Nanobody mutations at the interface with a CENP-V/GFA domain protein

The target is a CENP-V/GFA domain-containing protein from Pseudomonadota.

Target sequence: MLKGACLCGAVAWTLRDVPDSATACNCTACRRYGALWAYGHENEDISITGETEPYIRGEGLSFNFCKTCGCVAFWRGLQVNQEGRRRMAVNLRLTEPGPISSLPIDHFDGLEKWEDLPRDGRCIQDIWF

Starting nanobody, numbered sequentially along the chain: QVQLQESGGGLVQAGGSLRLSCAASGNIDDDDLMGWYRQAPGKEREFVAGIFWGGYARYADSVKGRFTISRDNAKNTVYLQMNSLKPEDTAVYYCAVFDGFRHGRRGSKSYWGQGTQVTVSS

A model of the two together, with the target as the first chain:
């Protein structure tokens, strides 16, 4: 189980398992938030505590942030899938560095190509610490 | 493992229409990202259309209003309806799936079809 919290502690998330990797998307929103994503489904892999404000950029998802300290804690799908499950991703930047420092990075080109880029052998520690 | 097979390509006159199909074999996660890409001779592969989490569609600016992506979950198939075709739409069209086991599982994988040729004559 991995845990993260916003700077002021009002918003927290839990992720059932430590992820195998972190996703870094270069799209306009993700690069500005500086986010590292780990994916799951609401109330299965991921649980949220505390209240957030949504920021909606389109039809697909909301970025959810703490209204007190501004941390972007997770994004949340605006619709459920055909099995009634809601896609989410938690921002790994909200957890302590130790548990995630060695995770490889999945680079996603959300800006231009909309596809995965090859891993370059670097882990989170190599770039963000 | 996922295997993808595109079909529906061919030769069509400018202003015409084609419907591409991409049939997936194997298990597709409901949250997998699915999309269409194309590559013209001498150019890099480019994004055409995709279905995001929850079934939302996104289009490259060059095809908005002319192309429609859709998904038939019962047939495990994604379609690209291409209307008002132009010679510059001539390319090999590829279907791709970006698998959703990024639930923190090891590695991420993408699967690509072999491509189907679309040729639009003036």

All structures and binding effects described here come from computation, and none was measured.

The first variant put aspartate in place of Phe52 and leucine in place of Gly54, both in the nanobody's CDR2. Phe52 had packed against the target's Trp114, while Gly54 grazed its Gln79. Predicted binding was weaker, so the starting design remained the template. No reliable pose emerged. Trading an aromatic ring for a charge beside tryptophan may have hurt, but the two mutations could not be separated.

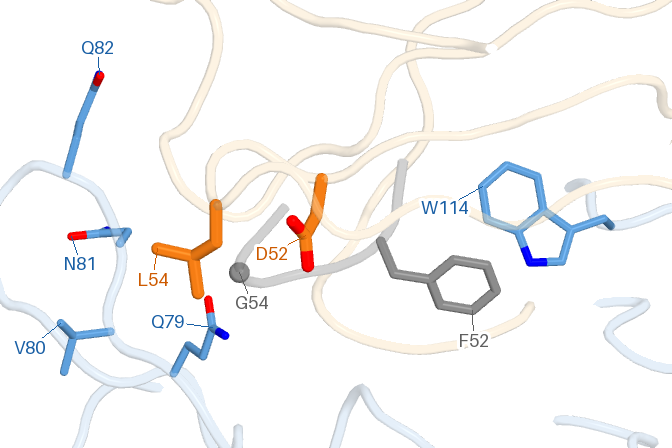
Asp52 and Leu54 laid onto the earlier pose near target Trp114 and Gln79, with old side chains gray, new ones orange and target residues blue. Throughout, dashed lines are the polar contacts of just the one model drawn; some don't hold up in repeat predictions, and the text doesn't count them.

Next came arginine in place of Tyr56 (CDR2) and phenylalanine in place of His103 (CDR3). Tyr56 had rested on the target's Glu59 and Gly60, and His103 brushed its Tyr39, Gly40, Asp45 and Arg87. The modelled interaction got weaker. With the pose uncertain, there was no evidence that the arginine could pair with the nearby glutamate.

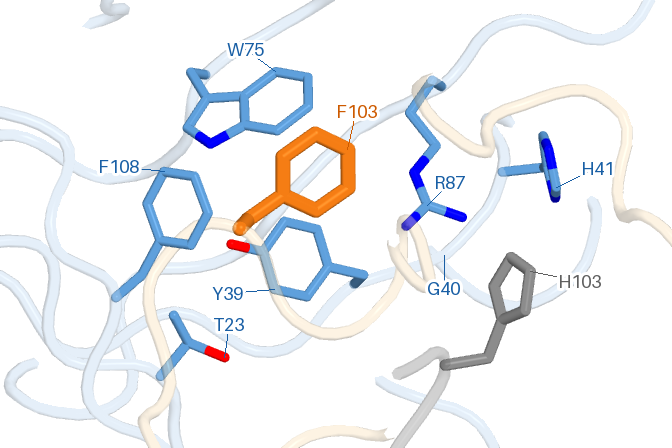
Phenylalanine in place of His103, laid onto the earlier pose near target Tyr39, Gly40 and Arg87.

In CDR3, valine went in place of Arg102 and arginine in place of Ser108. Arg102 had packed on the target's Tyr39 and formed a salt bridge with its Asp116, while Ser108 hydrogen bonded to its Asp106. The result was a predicted loss, with no dependable pose. Valine cannot make that salt bridge, which was one possible cause.

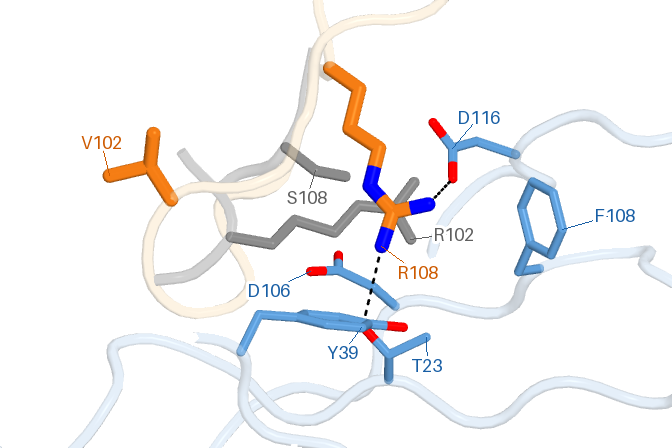
Val102 and Arg108 with target Tyr39, Asp106 and Asp116.

Tryptophan in place of Phe52, the CDR2 ring lying against the target's Trp114, was tried alone. By the model, this variant was less likely to bind. It had no convincing pose, but as a single mutation it suggested that being aromatic was not enough here, and that the larger ring fitted poorly.

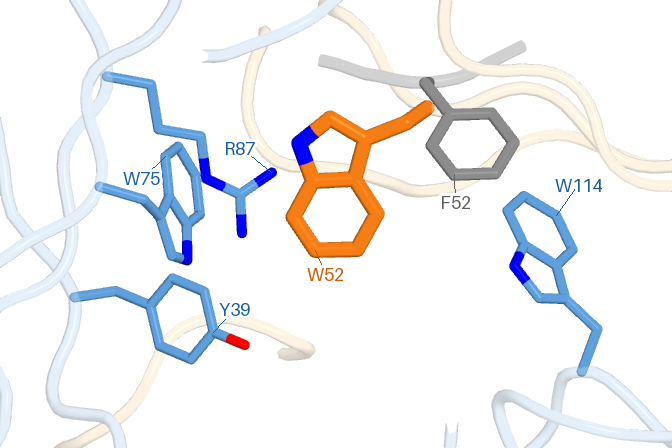
Tryptophan in place of Phe52, with target Trp114, Trp75 and Arg87.

Arginine in place of Ser108 was then paired with valine in place of Ile28 (CDR1). The serine had hydrogen bonded to the target's Asp106, and the isoleucine had no consistent contact. Predicted binding was stronger, and this became the template. Arg108 formed salt bridges with the target's Asp106 and Asp116 and a hydrogen bond to its Thr23, while the nanobody's His103 gained hydrogen bonds to target Arg16 and Asp45. Val28 still made no steady contact. A long, positive side chain suits that acidic patch, although neither mutation was tested alone.

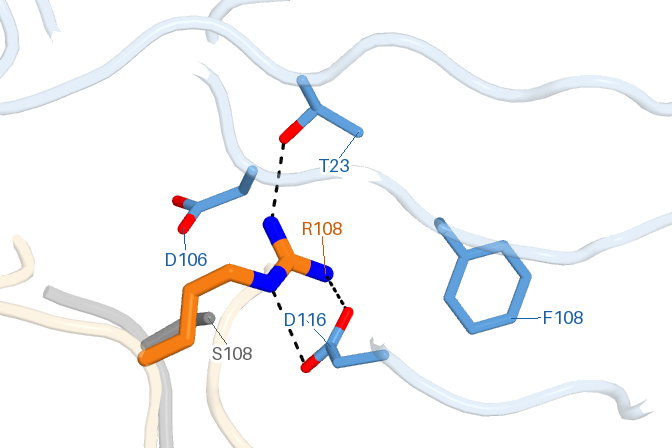
Arginine in place of Ser108, with target Thr23, Asp106 and Asp116.

Another variant had asparagine in place of Gly104, a CDR3 residue that only skimmed the target's Asp20 in this template. The modelled interaction got stronger, and the mutation was carried forward. Asn104 packed on the target's Pro19 and Tyr39, hydrogen bonded to the Tyr39 backbone, and made a backbone-to-backbone hydrogen bond with Asp20. Its compact amide probably anchored the loop well enough to outweigh the contacts that neighbouring His103 lost with target Arg16 and Asp45.

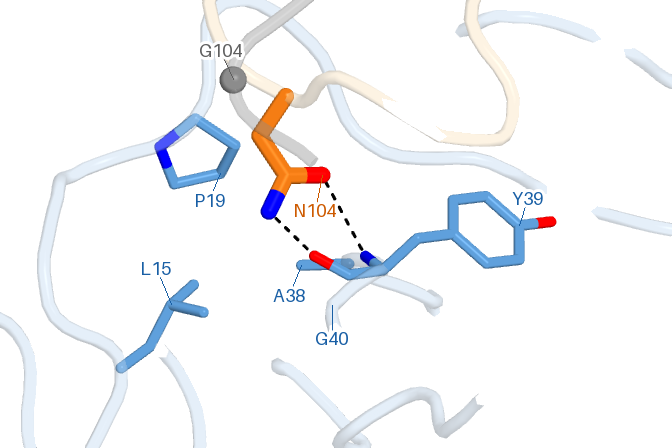
Asparagine in place of Gly104, with target Pro19, Ala38 and Tyr39.

Isoleucine in place of Gly50 (CDR2) was combined with glutamate in place of Phe101 (CDR3). Gly50 had lain just within reach of the target's Trp114. Phe101 had packed on its Tyr39 and Phe108, with a backbone hydrogen bond to its Arg87. A large predicted loss followed, and no pose could be trusted. Crowding at Trp114 or a charge among aromatic rings could each have contributed.

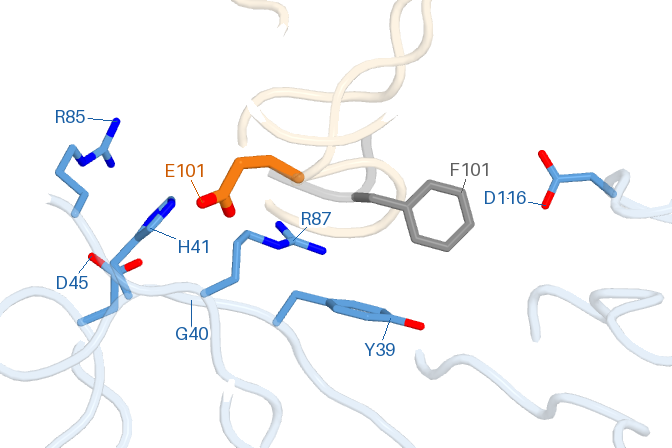
Glutamate in place of Phe101, with target Tyr39, His41 and Arg87.

The next pair was serine in place of Asp30 (CDR1) and glycine in place of Asn104. Asp30 had leaned on the target's Asn81, and Asn104 had engaged its Pro19, Asp20 and Tyr39. Predicted binding came out weaker. Ser30 hydrogen bonded to the target's Asn81 and Glu83, but Gly104 kept only glancing contact with Pro19 and Asp20. Since asparagine had helped on its own, removing it was the likelier cause.

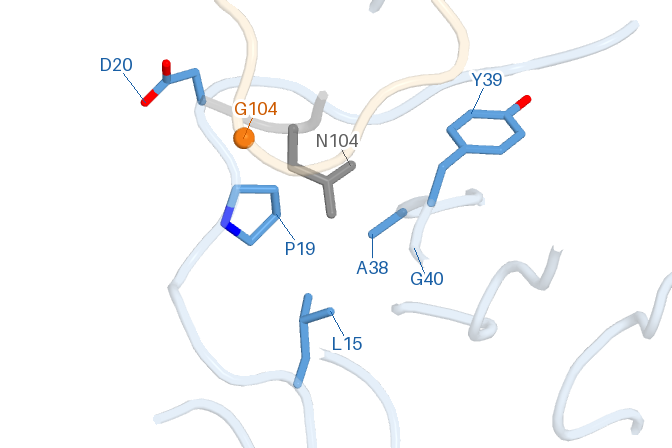
Glycine in place of Asn104, with target Pro19, Asp20 and Tyr39.

Valine in place of Gly50, which made only marginal contact with the target's Trp114, was tested singly. The model rated it less likely to bind. Val50 did pack on Trp114, but the nanobody's Arg45 lost its salt bridge to target Glu115, and its Trp53 moved from target Trp75 and Arg87 to Asn81 and Gln82. The extra bulk seemed to change how the nanobody sat, buying one contact at the expense of others.

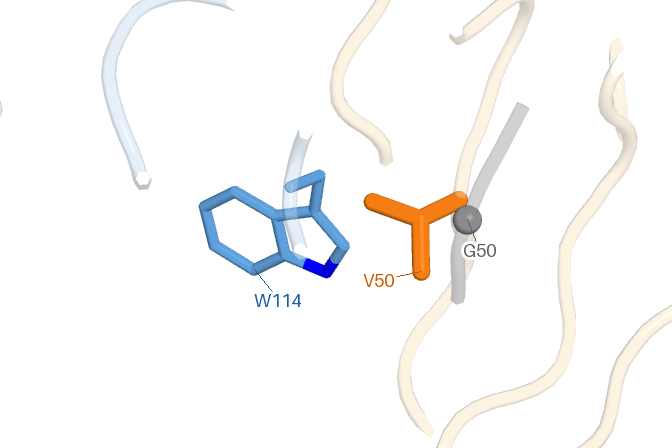
Valine in place of Gly50, with target Trp114.

Two CDR3 mutations followed: arginine in place of Phe98 and histidine in place of Arg106. Phe98 had packed against the target's Glu115, and the backbone of Arg106 hydrogen bonded to its Asp20. The modelled interaction got much weaker. Without a credible pose, the cause stayed unclear, but placing arginine near an acidic residue was evidently no guarantee of a gain.

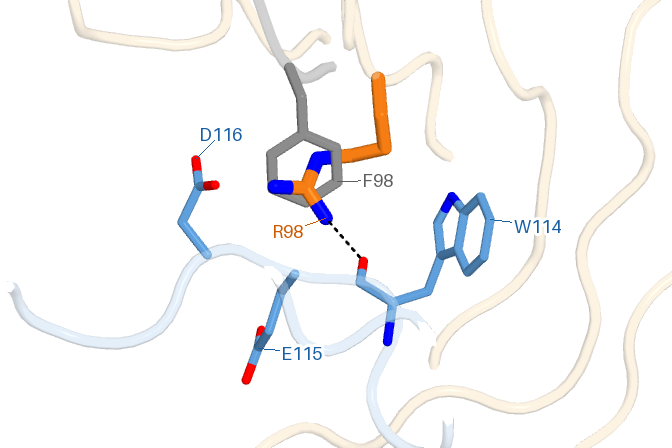
Arginine in place of Phe98, with target Trp114, Glu115 and Asp116.

Serine in place of Phe52 came together with phenylalanine in place of Arg102. Phe52 had covered the target's Trp114, and in this template Arg102 hydrogen bonded through its backbone to target Arg87. Predicted binding was far weaker, and the pose was unresolved. Serine is probably too small and polar to replace the ring, though the change at 102 may have added to the loss.

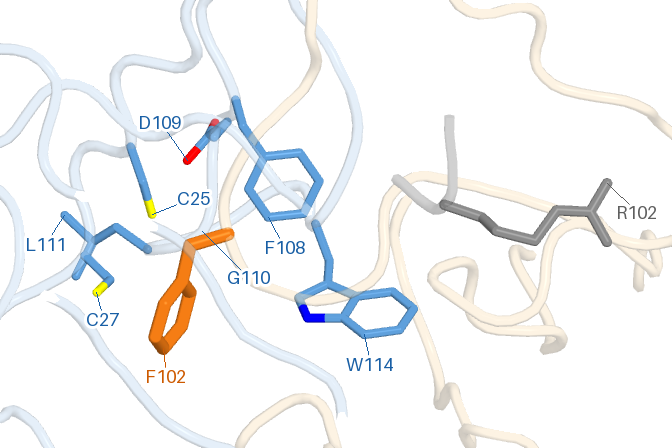
Phenylalanine in place of Arg102, laid onto the earlier pose near target Phe108, Leu111 and Trp114.

Tyrosine in place of Asn104 was tried with asparagine in place of Arg105. Asn104 had engaged the target's Pro19, Asp20 and Tyr39, while Arg105 packed on its Asp17 and hydrogen bonded to the backbone of its Val18. This gave a predicted loss. Tyr104 spread over target Leu15, Arg16, Asp17, Pro19 and Asp45, and Asn105 hydrogen bonded to Asp17. However, position 104 no longer held Tyr39, and the nanobody's Phe101 left target Phe108. Those aromatic contacts may have mattered more than the new ones.

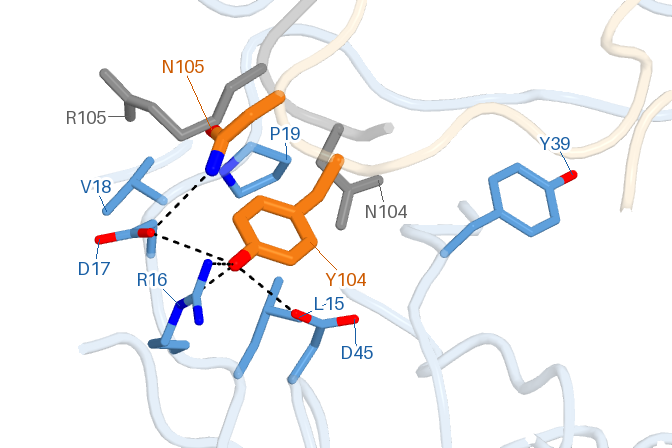
Tyr104 and Asn105 with target Arg16, Asp17, Pro19, Tyr39 and Asp45.

Then lysine went in place of Leu33 (CDR1) and proline in place of Gly50. Leu33 had packed on the target's Trp114, which Gly50 just reached. By the model, the variant was much less likely to bind. Lys33 lay against target Phe108 instead, and Pro50 pressed on Trp114. A charge on this hydrophobic surface, added bulk at 50 and proline's rigid backbone were all plausible costs.

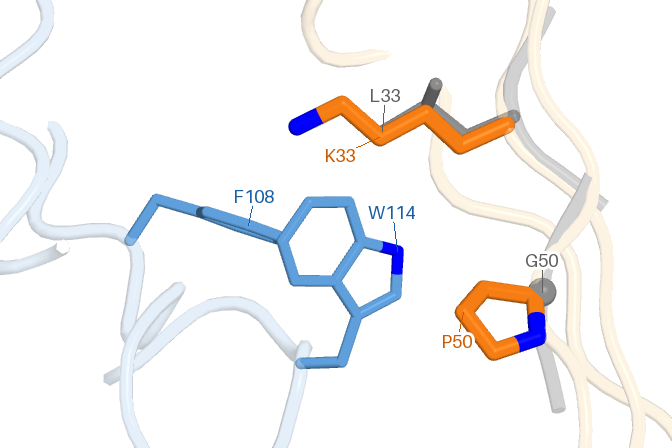
Lys33 and Pro50 with target Phe108 and Trp114.

Alanine in place of Asp30 was paired with serine in place of Arg102. The aspartate had rested on the target's Asn81, and the arginine's backbone bonded to its Arg87. Predicted binding was essentially unchanged, and the template was kept. Ala30 packed on target Asn81 and Glu83, and Ser102 retained the backbone bond. Neither original side chain seemed essential in this template, which fitted a contact at 102 that needed only the main chain.

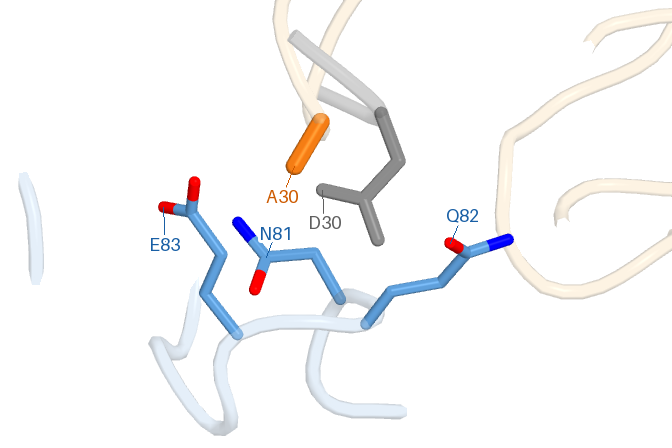
Alanine in place of Asp30, with target Asn81, Gln82 and Glu83.

Two glycines were replaced next, with valine in place of Gly54 and isoleucine in place of Gly100 (CDR3). Gly54 had brushed the target's Gln79 and Val80, and Gly100 had no lasting contact. The modelled interaction got much stronger, making this the new template. Ile100 packed on the target's Phe108, while Val54 only grazed its Glu59 and Gln79. The pose also shifted: the nanobody's Asp31 exchanged hydrogen bonds to target His41 and Asn81 for a salt bridge with Arg87, and its Trp53 gained packing and a hydrogen bond at target Gly60. Covering an aromatic ring with a hydrophobic side chain was a plausible benefit, but both mutations could also have stiffened their loops, so neither earned sole credit.

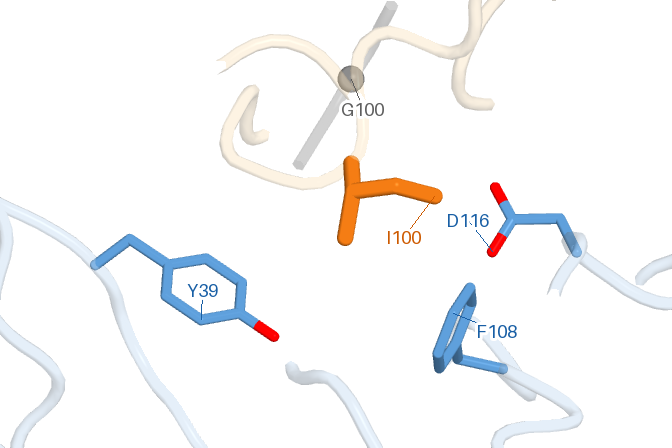
Isoleucine in place of Gly100 near target Tyr39, Phe108 and Asp116, with the old binder laid onto the new pose.

Threonine in place of Gly50 was combined with methionine in place of Phe52. Both original residues faced the target's Trp114, the glycine lightly and the phenylalanine packed against it. The outcome was a large predicted loss. Thr50 hardly reached Trp114, and Met52 held no steady contact. The nanobody's Leu33 also lost target Phe108, and its Trp53 lost Gly60. A flexible chain was probably a poor substitute for the flat ring, though threonine may have shared the blame.

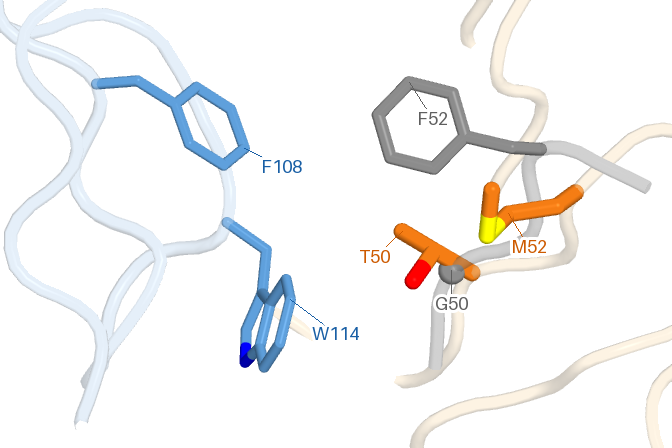
Thr50 and Met52 with target Phe108 and Trp114.

Glutamine went in place of Asp31, the CDR1 residue that formed a salt bridge with the target's Arg87. Predicted binding became far weaker. Gln31 packed on target Asn81 instead. The nanobody's Asp29 took up a salt bridge with Arg87, but its Gly55 lost a backbone bond to target Gly60, and its His103 came away from target Pro19 and Asp20. This suggested that the charge at 31 helped set the whole pose, and that a nearby aspartate could not stand in for it.

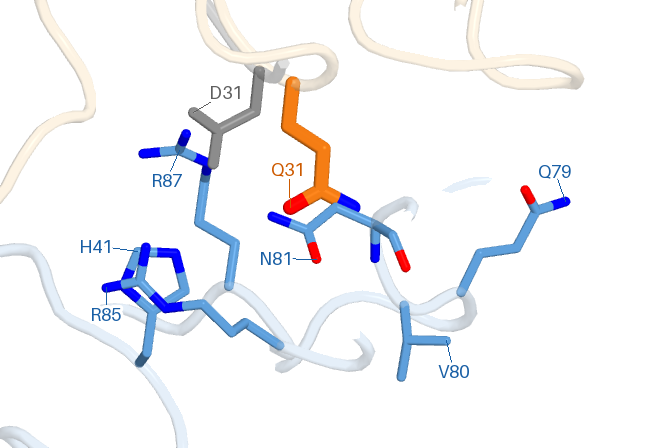
Glutamine in place of Asp31, with target His41, Asn81 and Arg87.

The best design overall was the last template, which carried Val28, Val54, Ile100, Asn104 and Arg108. Its predicted binding was far stronger than that of the start, and its interface was modelled with confidence.

Final sequence: QVQLQESGGGLVQAGGSLRLSCAASGNVDDDDLMGWYRQAPGKEREFVAGIFWVGYARYADSVKGRFTISRDNAKNTVYLQMNSLKPEDTAVYYCAVFDIFRHNRRGRKSYWGQGTQVTVSS

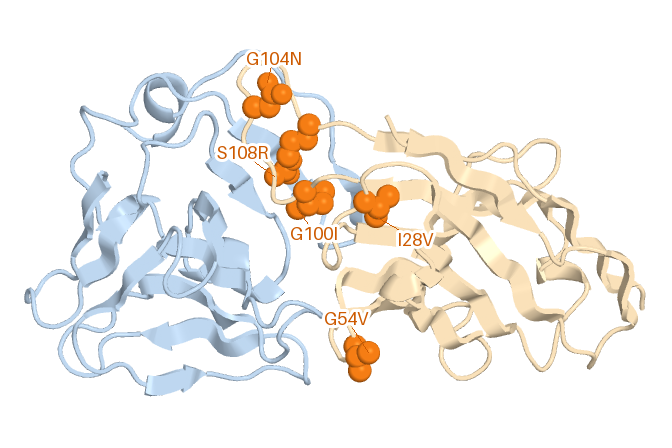
The whole final complex, with the target pale blue, the binder pale orange and the side chains that differ from the start as orange spheres.

The predictions favored close hydrophobic packing on the target's aromatic residues. Target Trp114 was covered by the nanobody's Leu33, Phe47, Phe52 and Arg58, with Tyr37 bonded to its backbone. Ile100 and Leu33 covered target Phe108, Phe101 lay against target Tyr39 and Trp75, and Trp53 spanned target Gly60, Trp75 and Arg87. Around that core, the model favored matched charges: nanobody Asp31 with target Arg87, Arg108 with target Asp106 and Asp116, and Arg45 with target Glu115. Asparagine was the preferred residue tried at 104, although in the final pose it bonded through its backbone to target Arg119, and His103 held the target's Pro19, Asp20 and Tyr39.

The predictions argued against replacing the nanobody's Gly50 or Phe52, since every variant that did so fared worse, and against removing the charge at 31. Variants that put charges at the hydrophobic positions 33, 98 or 101 also did badly, though always alongside another mutation. Positions 30 and 102 tolerated alanine and serine together in an earlier template. New contacts were worth little to the model when they displaced the aromatic packing or salt bridges already in place.